# Editing a nanobody against an mRNA interferase

The target is an mRNA interferase from Actinomycetota: MRRGEIWTVDLNPVRGSEADKRERPAVIVSGDGRNKASERTGRGVLTVVPLTSDVTRVLDFQVLVAATPRNGLAVDSKARAEQIRAVDVGRLGRRLGTLTPQEAAALDEALLVHLALV

The starting binder is a nanobody: QVQLVESGGALVQPGGSLRLSCAASGFTSDNALMSWYRQAPGKEREWVAAIVMRSGITSYEDSVKGRFTISRDDARNTVYLQMNSLKPEDTAVYYCARVLSDDGVPKFYWGQGTQVTVSS

The two are predicted to dock like this:
Amino acid sequence: MRRGEIWTVDLNPVRGSEADKRERPAVIVSGDGRNKASERTGRGVLTVVPLTSDVTRVLDFQVLVAATPRNGLAVDSKARAEQIRAVDVGRLGRRLGTLTPQEAAALDEALLVHLALV
Amino acid sequence: QVQLVESGGALVQPGGSLRLSCAASGFTSDNALMSWYRQAPGKEREWVAAIVMRSGITSYEDSVKGRFTISRDDARNTVYLQMNSLKPEDTAVYYCARVLSDDGVPKFYWGQGTQVTVSS
């Protein structure tokens, strides 16, 4: 498990406008020290940003991610930085692929915008 | 009643060529990631090549780059794997996989496989 990888994640149960589904694609955005420790021990918390195939409007704190064999997406998706959340490592399902450095940098910018760090 | 059917597996000598086909039926969308995987006896199934059906973007496992080519036939809903310069280590059952998005959730479908044997 590494930062920038896309995994399916069980996001349920949820409330209101929170991203949902039992196998939603999400990008790991936590640091690799924590990611590797959680993977090795089977315990711990990772941080993820959910993806959705609803790409009709992409806000400045969201990122369009075109489907490629590298990222493992079947359709163009958007990463929703406003849906960033902690998840137990046990919520991760299957690895789909990984972001390019350019895609990861775009997501970093969206996170800074969303969190009011810029 | 979605279905993936692989064909074209055969016994071939080292250095030879084969073309595998994966015919998809019952799917309502061409928005898919299509992949070939292979499994040798006693080994885990491994990824070989993939194509994004809408864009045509391809990717290959390093050990098959330059020898294998994945392609699609838009009119026939079929994906091909052209395998050239075959080696004994390419011996495996080859599986076609189709990944669809169902409201953002990936759904995986597999064919039953076709045997490729490379030996003298």
């Amino acid at each position: 498990m590494r930062r920038g990888e896309i995994w399916t994640v069980d996001l349920n149960p949820v409330r209101g406008s929170e991203a949902d589904k039992r196998e939603r694609p999400a990008v790991i955005v936590s640091g690799d020290g924590r990611n590797k420790a959680s993977e090795r021990t089977g315990r711990g918390v990772l941080t993820v940003v959910p993806l959705t195939s609803d790409v009709t409007r992409v806000l400045d704190f969201q990122v369009l991610v075109a489907a490629t064999p590298r990222n493992g997406l079947a359709v163009d998706s958007k990463a929703r930085a406003e849906q960033i959340r902690a998840v137990d490592v046990g919520r991760l399902g299957r690895r789909l692929g990984t972001l390019t450095p350019q895609e990861a940098a775009a997501l970093d910018e969206a996170l800074l915008v969303h969190l009011a760090l810029v | 009643q979605v279905q993936l059917v692989e064909s074209g597996g055969a016994l071939v000598q080292p250095g030879g060529s084969l073309r595998l086909s994966c015919a998809a039926s019952g799917f309502t969308s061409d928005n898919a990631l299509m992949s070939w995987y292979r499994q040798a006896p006693g080994k885990e199934r491994e990824w070989v090549a993939a194509i994004v059906m809408r864009s045509g973007i391809t990717s290959y496992e390093d050990s098959v780059k330059g020898r294998f080519t994945i392609s699609r036939d838009d009119a026939r809903n079929t994906v091909y794997l052209q395998m050239n310069s075959l080696k004994p280590e390419d011996t495996a059952v080859y599986y076609c996989a189709r990944v669809l998005s169902d409201d953002g959730v990936p759904k995986f479908y597999w064919g039953q496989g076709t045997q490729v044997t490379v030996s003298s």

The site combines strands and loops. A target loop running from Ala67 to Val75 faces the nanobody's first two binding loops, CDR1 and CDR2. The third, CDR3, reaches across the target's strand residues Thr8, Glu23, Pro25 and Leu96, with Ser53 and Arg94 in nearby loops.

Residues are numbered sequentially along each chain, without an antibody numbering scheme. Every structure and every verdict on binding here comes from computation, not from experiment.

## Round 1: Pro106 to Trp

Changing Pro106 to Trp in CDR3 gives a predicted loss against the starting design. Proline rests against the target's Thr8, Pro25 and Leu96, while the tryptophan variant cannot be placed reliably. Its double ring may be too bulky for that spot.

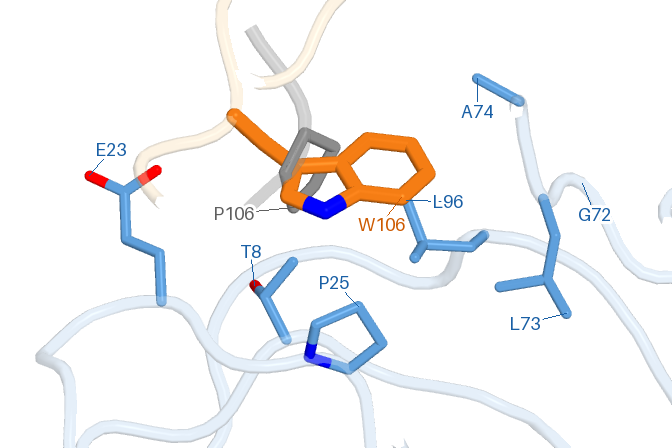
Pro106 to Trp, overlaid on the earlier pose, with the old side chain gray, the new one orange and target residues, including Thr8, Pro25 and Leu96, blue. These views use one predicted model apiece and draw its polar contacts as dashes; a bond that most other predictions lack is treated as absent in the text.

## Round 2: Asp103 to Ile and Val105 to Tyr

Two CDR3 edits, Asp103 to Ile and Val105 to Tyr, together bring a predicted loss. Both original residues touch the target's Lys21, the aspartate through a salt bridge that isoleucine cannot form. The variant's position is uncertain, and neither edit can be blamed alone.

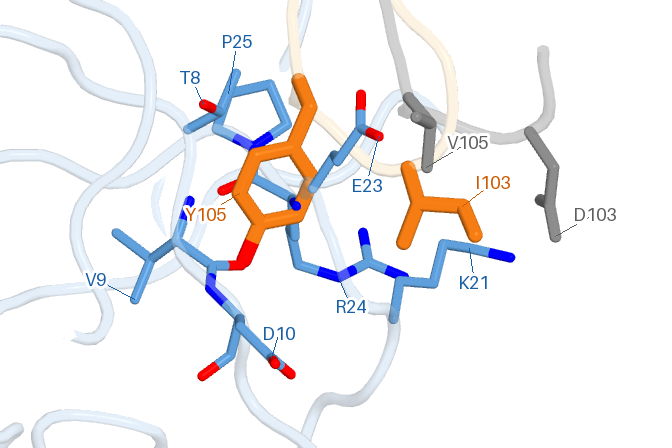
Asp103 to Ile and Val105 to Tyr, overlaid on the earlier pose near target Lys21 and Glu23.

## Round 3: Gly104 to His

Gly104 to His, also in CDR3, is a predicted loss. Glycine's backbone hydrogen-bonds to the target's Ser53. A ring may fit poorly there, though no dependable model shows where the histidine goes.

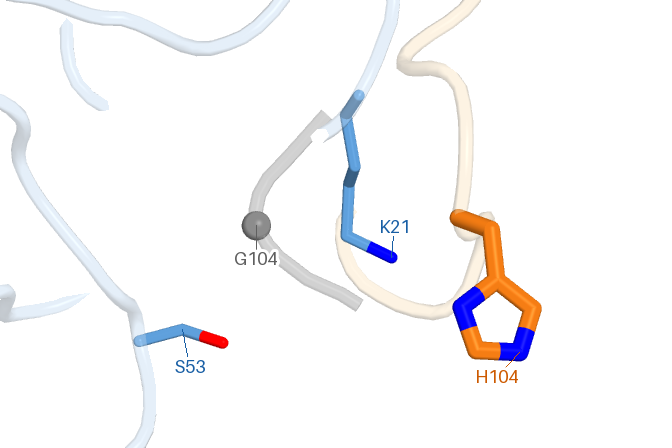
Gly104 to His, overlaid on the earlier pose beside target Lys21 and Ser53.

## Round 4: Asn31 to Asp

In CDR1, Asn31 to Asp produces a large predicted gain and becomes part of the running best. Both side chains lie against the target's Val75, so the contacts do not explain the result. Since the shapes are so alike, the added negative charge is a possible cause.

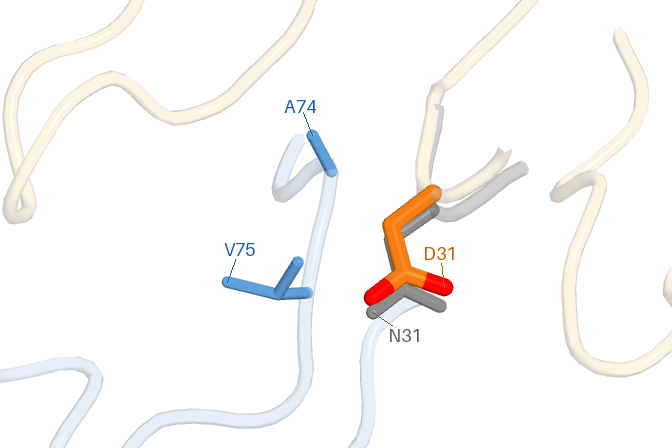
Asn31 to Asp beside target Ala74 and Val75.

## Round 5: Asp31 to Thr and Gly104 to Phe

Pairing Asp31 to Thr with Gly104 to Phe leads to a large predicted loss. The variant gives up the aspartate beside target Val75 and adds a ring where glycine only grazes target Pro25 and Ser53. It has no reliable placement, and either edit could be responsible.

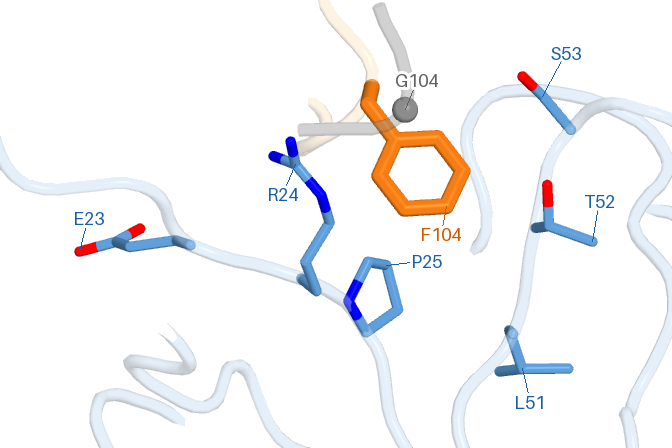
Gly104 to Phe near target Pro25, Thr52 and Ser53.

## Round 6: Leu33 to Asn

Leu33 to Asn in CDR1 causes a large predicted loss. Leucine covers the target's Pro69 and Gly72, whereas the variant's contacts are uncertain. A polar amide is probably a poor substitute on this largely nonpolar stretch of loop.

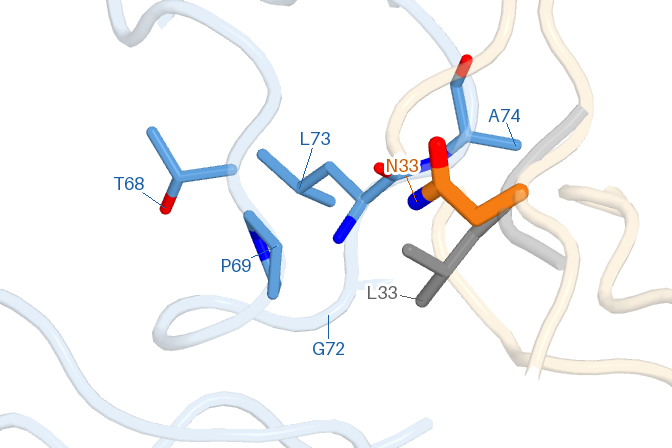
Leu33 to Asn, overlaid on the earlier pose by target Pro69 and Gly72.

## Round 7: Pro106 to Leu

With Pro106 to Leu, the prediction is essentially unchanged, and the edit is not kept. Leucine still meets the target's Pro25 and Leu96 and adds a backbone hydrogen bond with Glu23; unlike proline, it has a backbone NH to donate. Meanwhile, binder Asp103 trades its salt bridge with target Lys21 for a backbone hydrogen bond to Arg24. These and other shifts may cancel out.

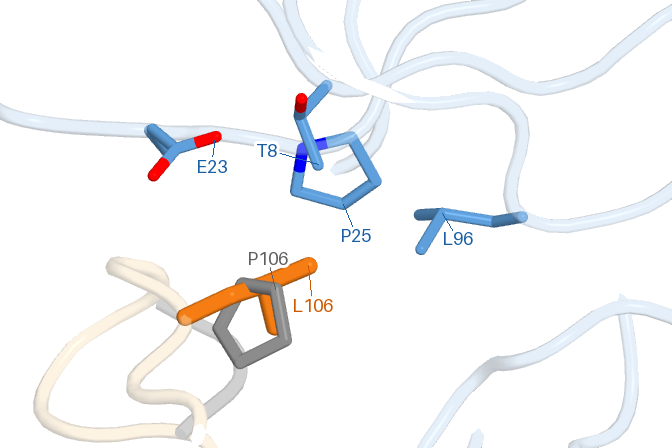
Pro106 to Leu among target Thr8, Glu23, Pro25 and Leu96.

## Round 8: Leu33 to Ala and Ser55 to Trp

Combining Leu33 to Ala in CDR1 with Ser55 to Trp in CDR2 yields a large predicted loss. Alanine removes most of the side chain covering target Pro69 and Gly72, and tryptophan adds bulk where serine just brushes target Ala67. The resulting complex is uncertain, and the two effects cannot be separated.

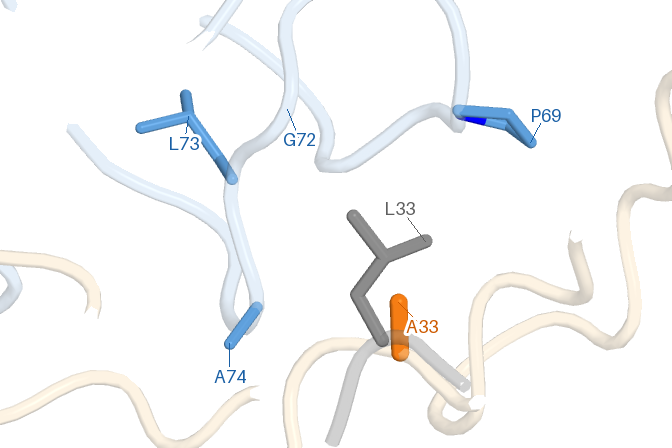
Leu33 to Ala, overlaid on the earlier pose near target Pro69 and Gly72.

## Round 9: Met53 to Leu

The binder's Met53 to Leu, in CDR2, makes no appreciable predicted difference. Neither side chain holds a lasting contact with the target, which may explain the tolerance. The running best keeps methionine.

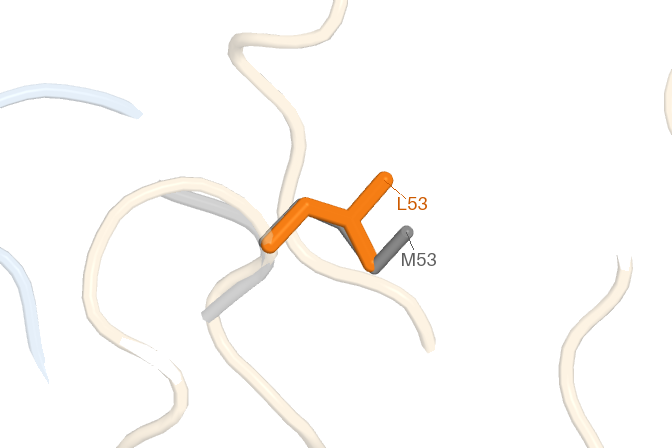
Met53 to Leu, with no target residue close enough to draw.

## Round 10: Ala50 to Leu and Val52 to Leu

Ala50 to Leu and Val52 to Leu, both in CDR2, add up to a large predicted loss. Alanine already touches the target's Pro69, and valine fits against Ala67, Thr68 and Pro69. Two larger side chains could crowd this loop, although the variant gives no trustworthy structure to check.

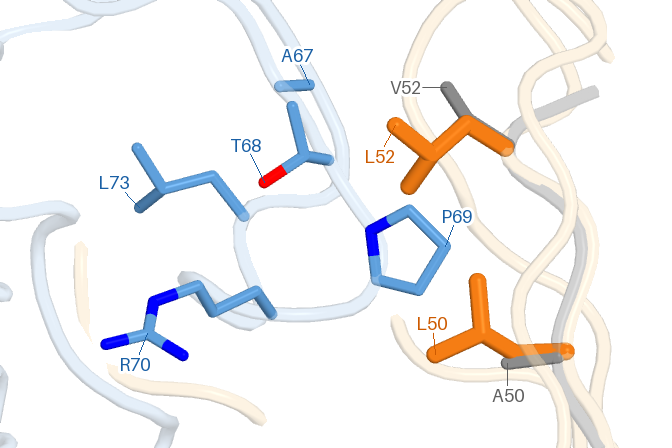
Ala50 to Leu and Val52 to Leu, overlaid on the earlier pose along target Ala67, Thr68 and Pro69.

## Round 11: Leu100 to Asp and Pro106 to Leu

Making Leu100 to Asp alongside Pro106 to Leu gives a predicted gain, and both CDR3 edits join the running best. Leu106 again bonds to the backbone of target Glu23 and rests on Pro25 and Leu96.

Because that edit alone is neutral in round 7, the gain appears to need Asp100, by itself or in partnership with Leu106. Position 100 only skims target Ala74 before and after, so its contacts offer no explanation.

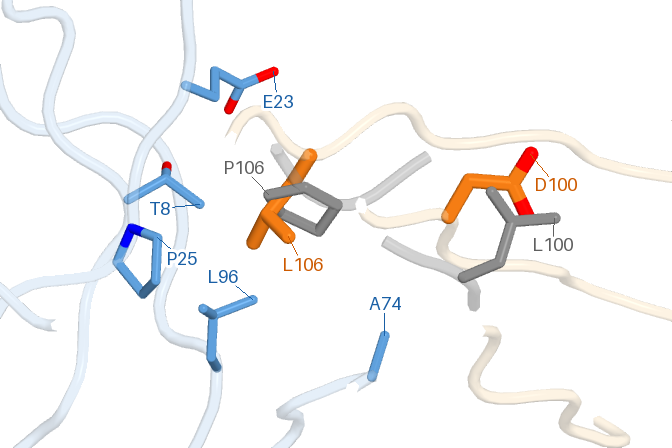
Leu100 to Asp and Pro106 to Leu, with target Glu23, Pro25, Ala74 and Leu96.

## Round 12: Ser59 to Thr

Ser59 to Thr in CDR2 comes out as a large predicted loss. Both residues touch the target's Pro69, while binder Val105 shifts from target Arg24 to Glu23. Threonine's extra methyl group may be awkward here, but the contacts do not account for so large an effect.

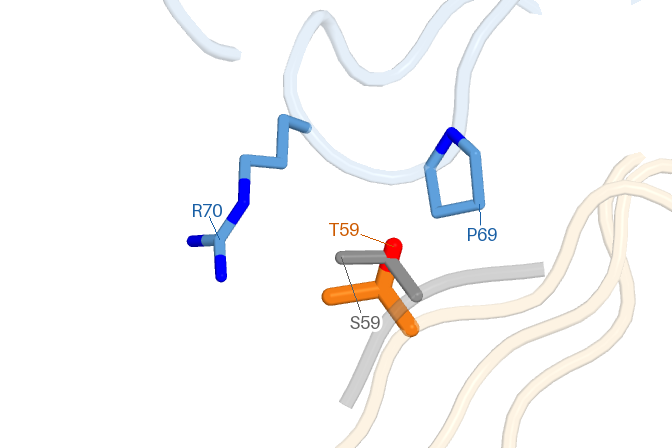
Ser59 to Thr beside target Pro69 and Arg70.

## Round 13: Ser59 to Ile

At the same position, Ser59 to Ile also brings a large predicted loss. Isoleucine reaches the target's Arg70 as well as Pro69, but binder Ala50 loses its contact with Pro69. Threonine and isoleucine both branch next to the backbone, which suggests that this shape fits poorly.

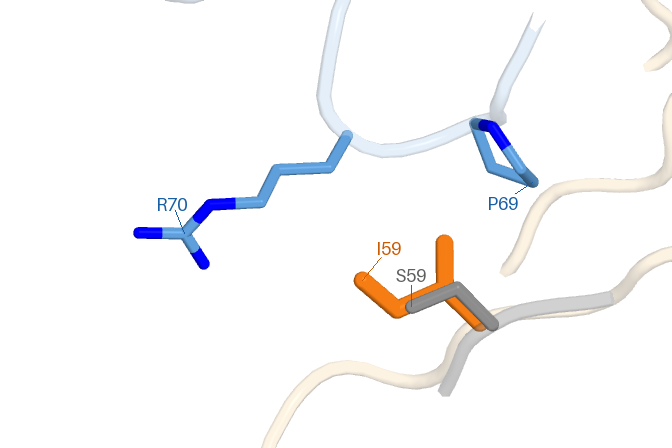
Ser59 to Ile beside target Pro69 and Arg70.

## Round 14: Val52 to Ile

Extending Val52 to Ile results in a predicted loss. Both side chains meet the target's Ala67, Thr68 and Pro69. The extra carbon finds no new partner, so valine may already fill the available space.

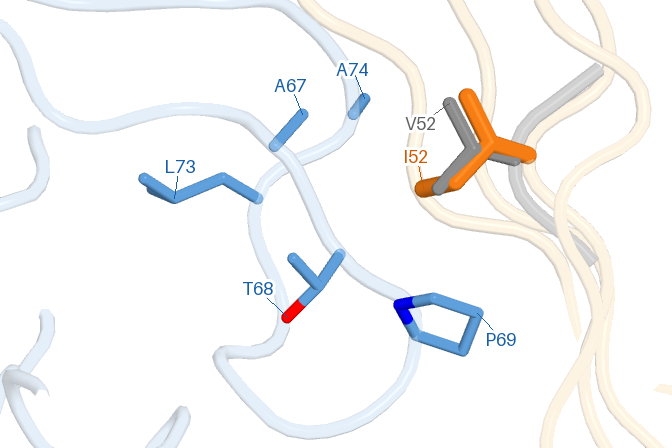
Val52 to Ile against target Ala67, Thr68 and Pro69.

## Round 15: Ser101 to Tyr

For Ser101 to Tyr in CDR3, the outcome is a predicted loss. Tyrosine keeps serine's contact with target Val75 and adds Pro25 and Ala74. However, binder Leu106 leaves target Leu96, and the contacts around target Arg24 rearrange. The ring may win its contacts at the expense of the rest of CDR3.

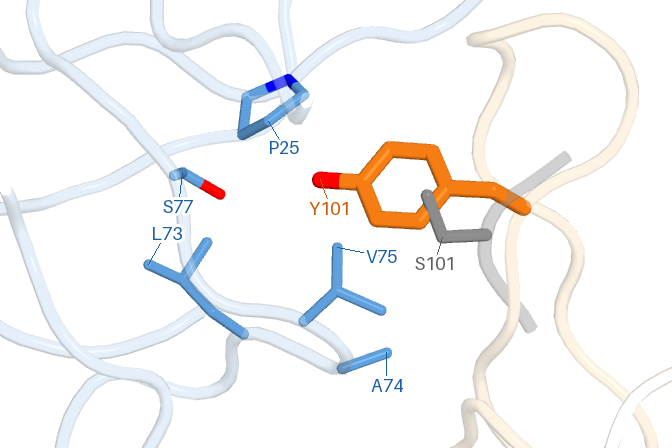
Ser101 to Tyr near target Pro25, Ala74 and Val75.

## Round 16: Leu106 to His

Leu106 to His registers a predicted loss. Histidine retains leucine's contacts, reaches target Leu73 and Ala74, and hydrogen-bonds to the Ala74 backbone. Elsewhere, binder Asp103 and Val105 let go of target Arg24, and binder Phe108 loses target Thr8. Accommodating the polar ring seems to disturb its neighbours.

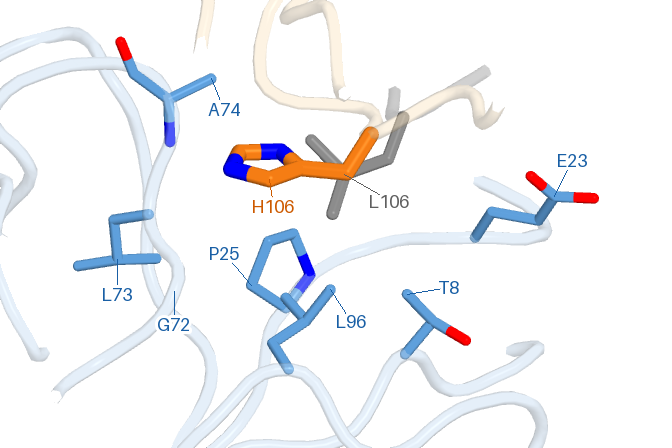
Leu106 to His among target Glu23, Pro25, Leu73, Ala74 and Leu96.

## Round 17: Phe108 to Ile

Switching Phe108 to Ile in CDR3 incurs a large predicted loss. Phenylalanine spans the target's Thr8, Glu23, Arg94 and Leu96, whereas isoleucine reaches only Arg94. Both are hydrophobic, so the ring's reach and flat face are probably what matter.

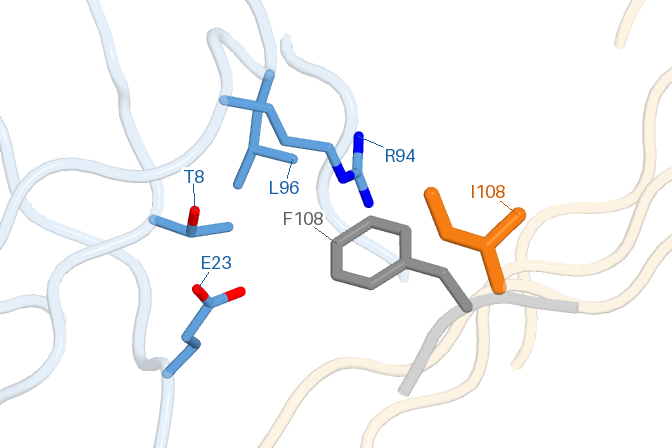
Phe108 to Ile with target Thr8, Glu23, Arg94 and Leu96.

## Round 18: Ala32 to Val and Ser59 to Tyr

Ala32 to Val in CDR1, together with Ser59 to Tyr, gives a large predicted loss. Alanine lightly touches target Ala74, and serine sits against target Pro69. Either enlargement could crowd the target loop, but the variant cannot be positioned with confidence.

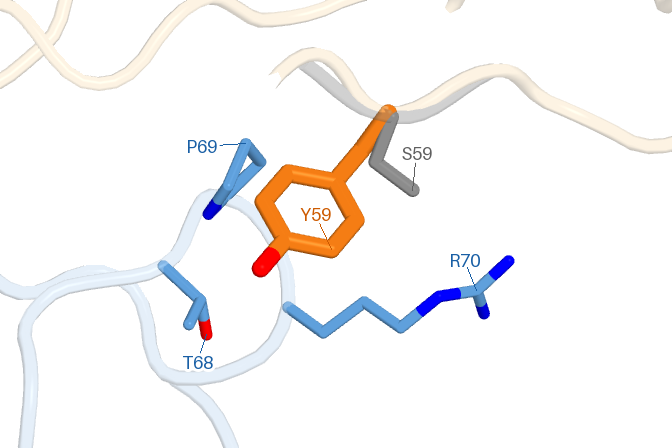
Ser59 to Tyr, overlaid on the earlier pose by target Thr68, Pro69 and Arg70.

## Round 19: Gly104 to Asp

Gly104 to Asp delivers a predicted gain and enters the running best. Where glycine makes only glancing contact, aspartate nestles against target Thr52 and hydrogen-bonds to Thr52, Ser53 and the Ser53 backbone. A short carboxylate suits such hydroxyl and backbone donors, which likely explains why it fares differently from histidine.

Binder Ala32 also gains a backbone hydrogen bond with target Ala74, while binder Val105 and Phe108 lose touch with target Arg24 and Glu23, respectively.

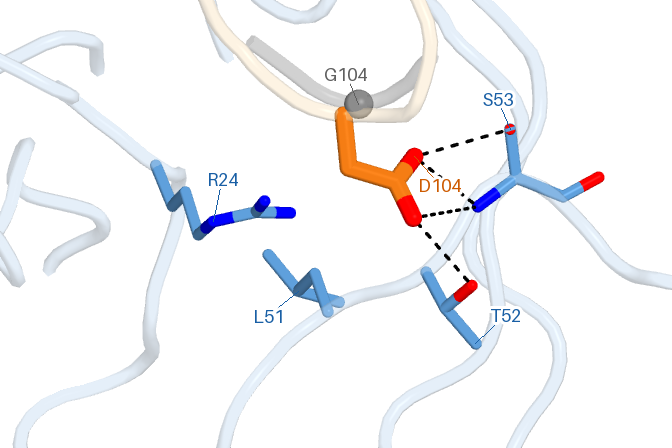
Gly104 to Asp beside target Arg24, Leu51, Thr52 and Ser53.

## What this target wants from a binder

The best design overall carries Asn31 to Asp, Leu100 to Asp, Gly104 to Asp and Pro106 to Leu. It shows a large predicted gain over the start, with a confidently modelled interface.

Its sequence is: QVQLVESGGALVQPGGSLRLSCAASGFTSDDALMSWYRQAPGKEREWVAAIVMRSGITSYEDSVKGRFTISRDDARNTVYLQMNSLKPEDTAVYYCARVDSDDDVLKFYWGQGTQVTVSS

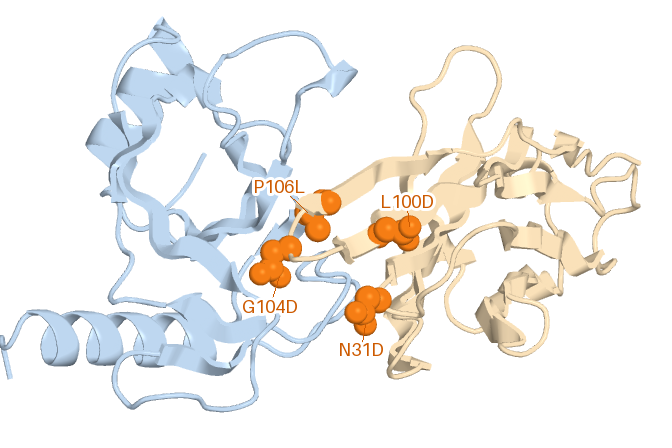
The final complex, with the target pale blue, the binder pale orange and the side chains that differ from the start as orange spheres.

Around the target's Pro69, the predictions favor a close fit from the binder's hydrophobic Leu33 and compact Ala50, Val52 and Ser59. Across the target's Thr8, Pro25 and Leu96, they favor a medium nonpolar residue at binder position 106 and the aromatic ring of Phe108.

They also favor aspartate at binder positions 31, 100 and 104. Only Asp104 has clear hydrogen-bond partners, the target's Thr52 and Ser53. The benefit of Asp31 is unexplained, and that of Asp100 is seen only alongside Leu106.

The binder changes to avoid, by these predictions, are branching at 59, extra bulk at 52, a polar replacement at 33, aromatic rings at 101, 104 or 106, and removal of the ring at 108. A side chain that touches more of the target can still lower predicted binding, so each edit is best judged by what happens across the whole interface.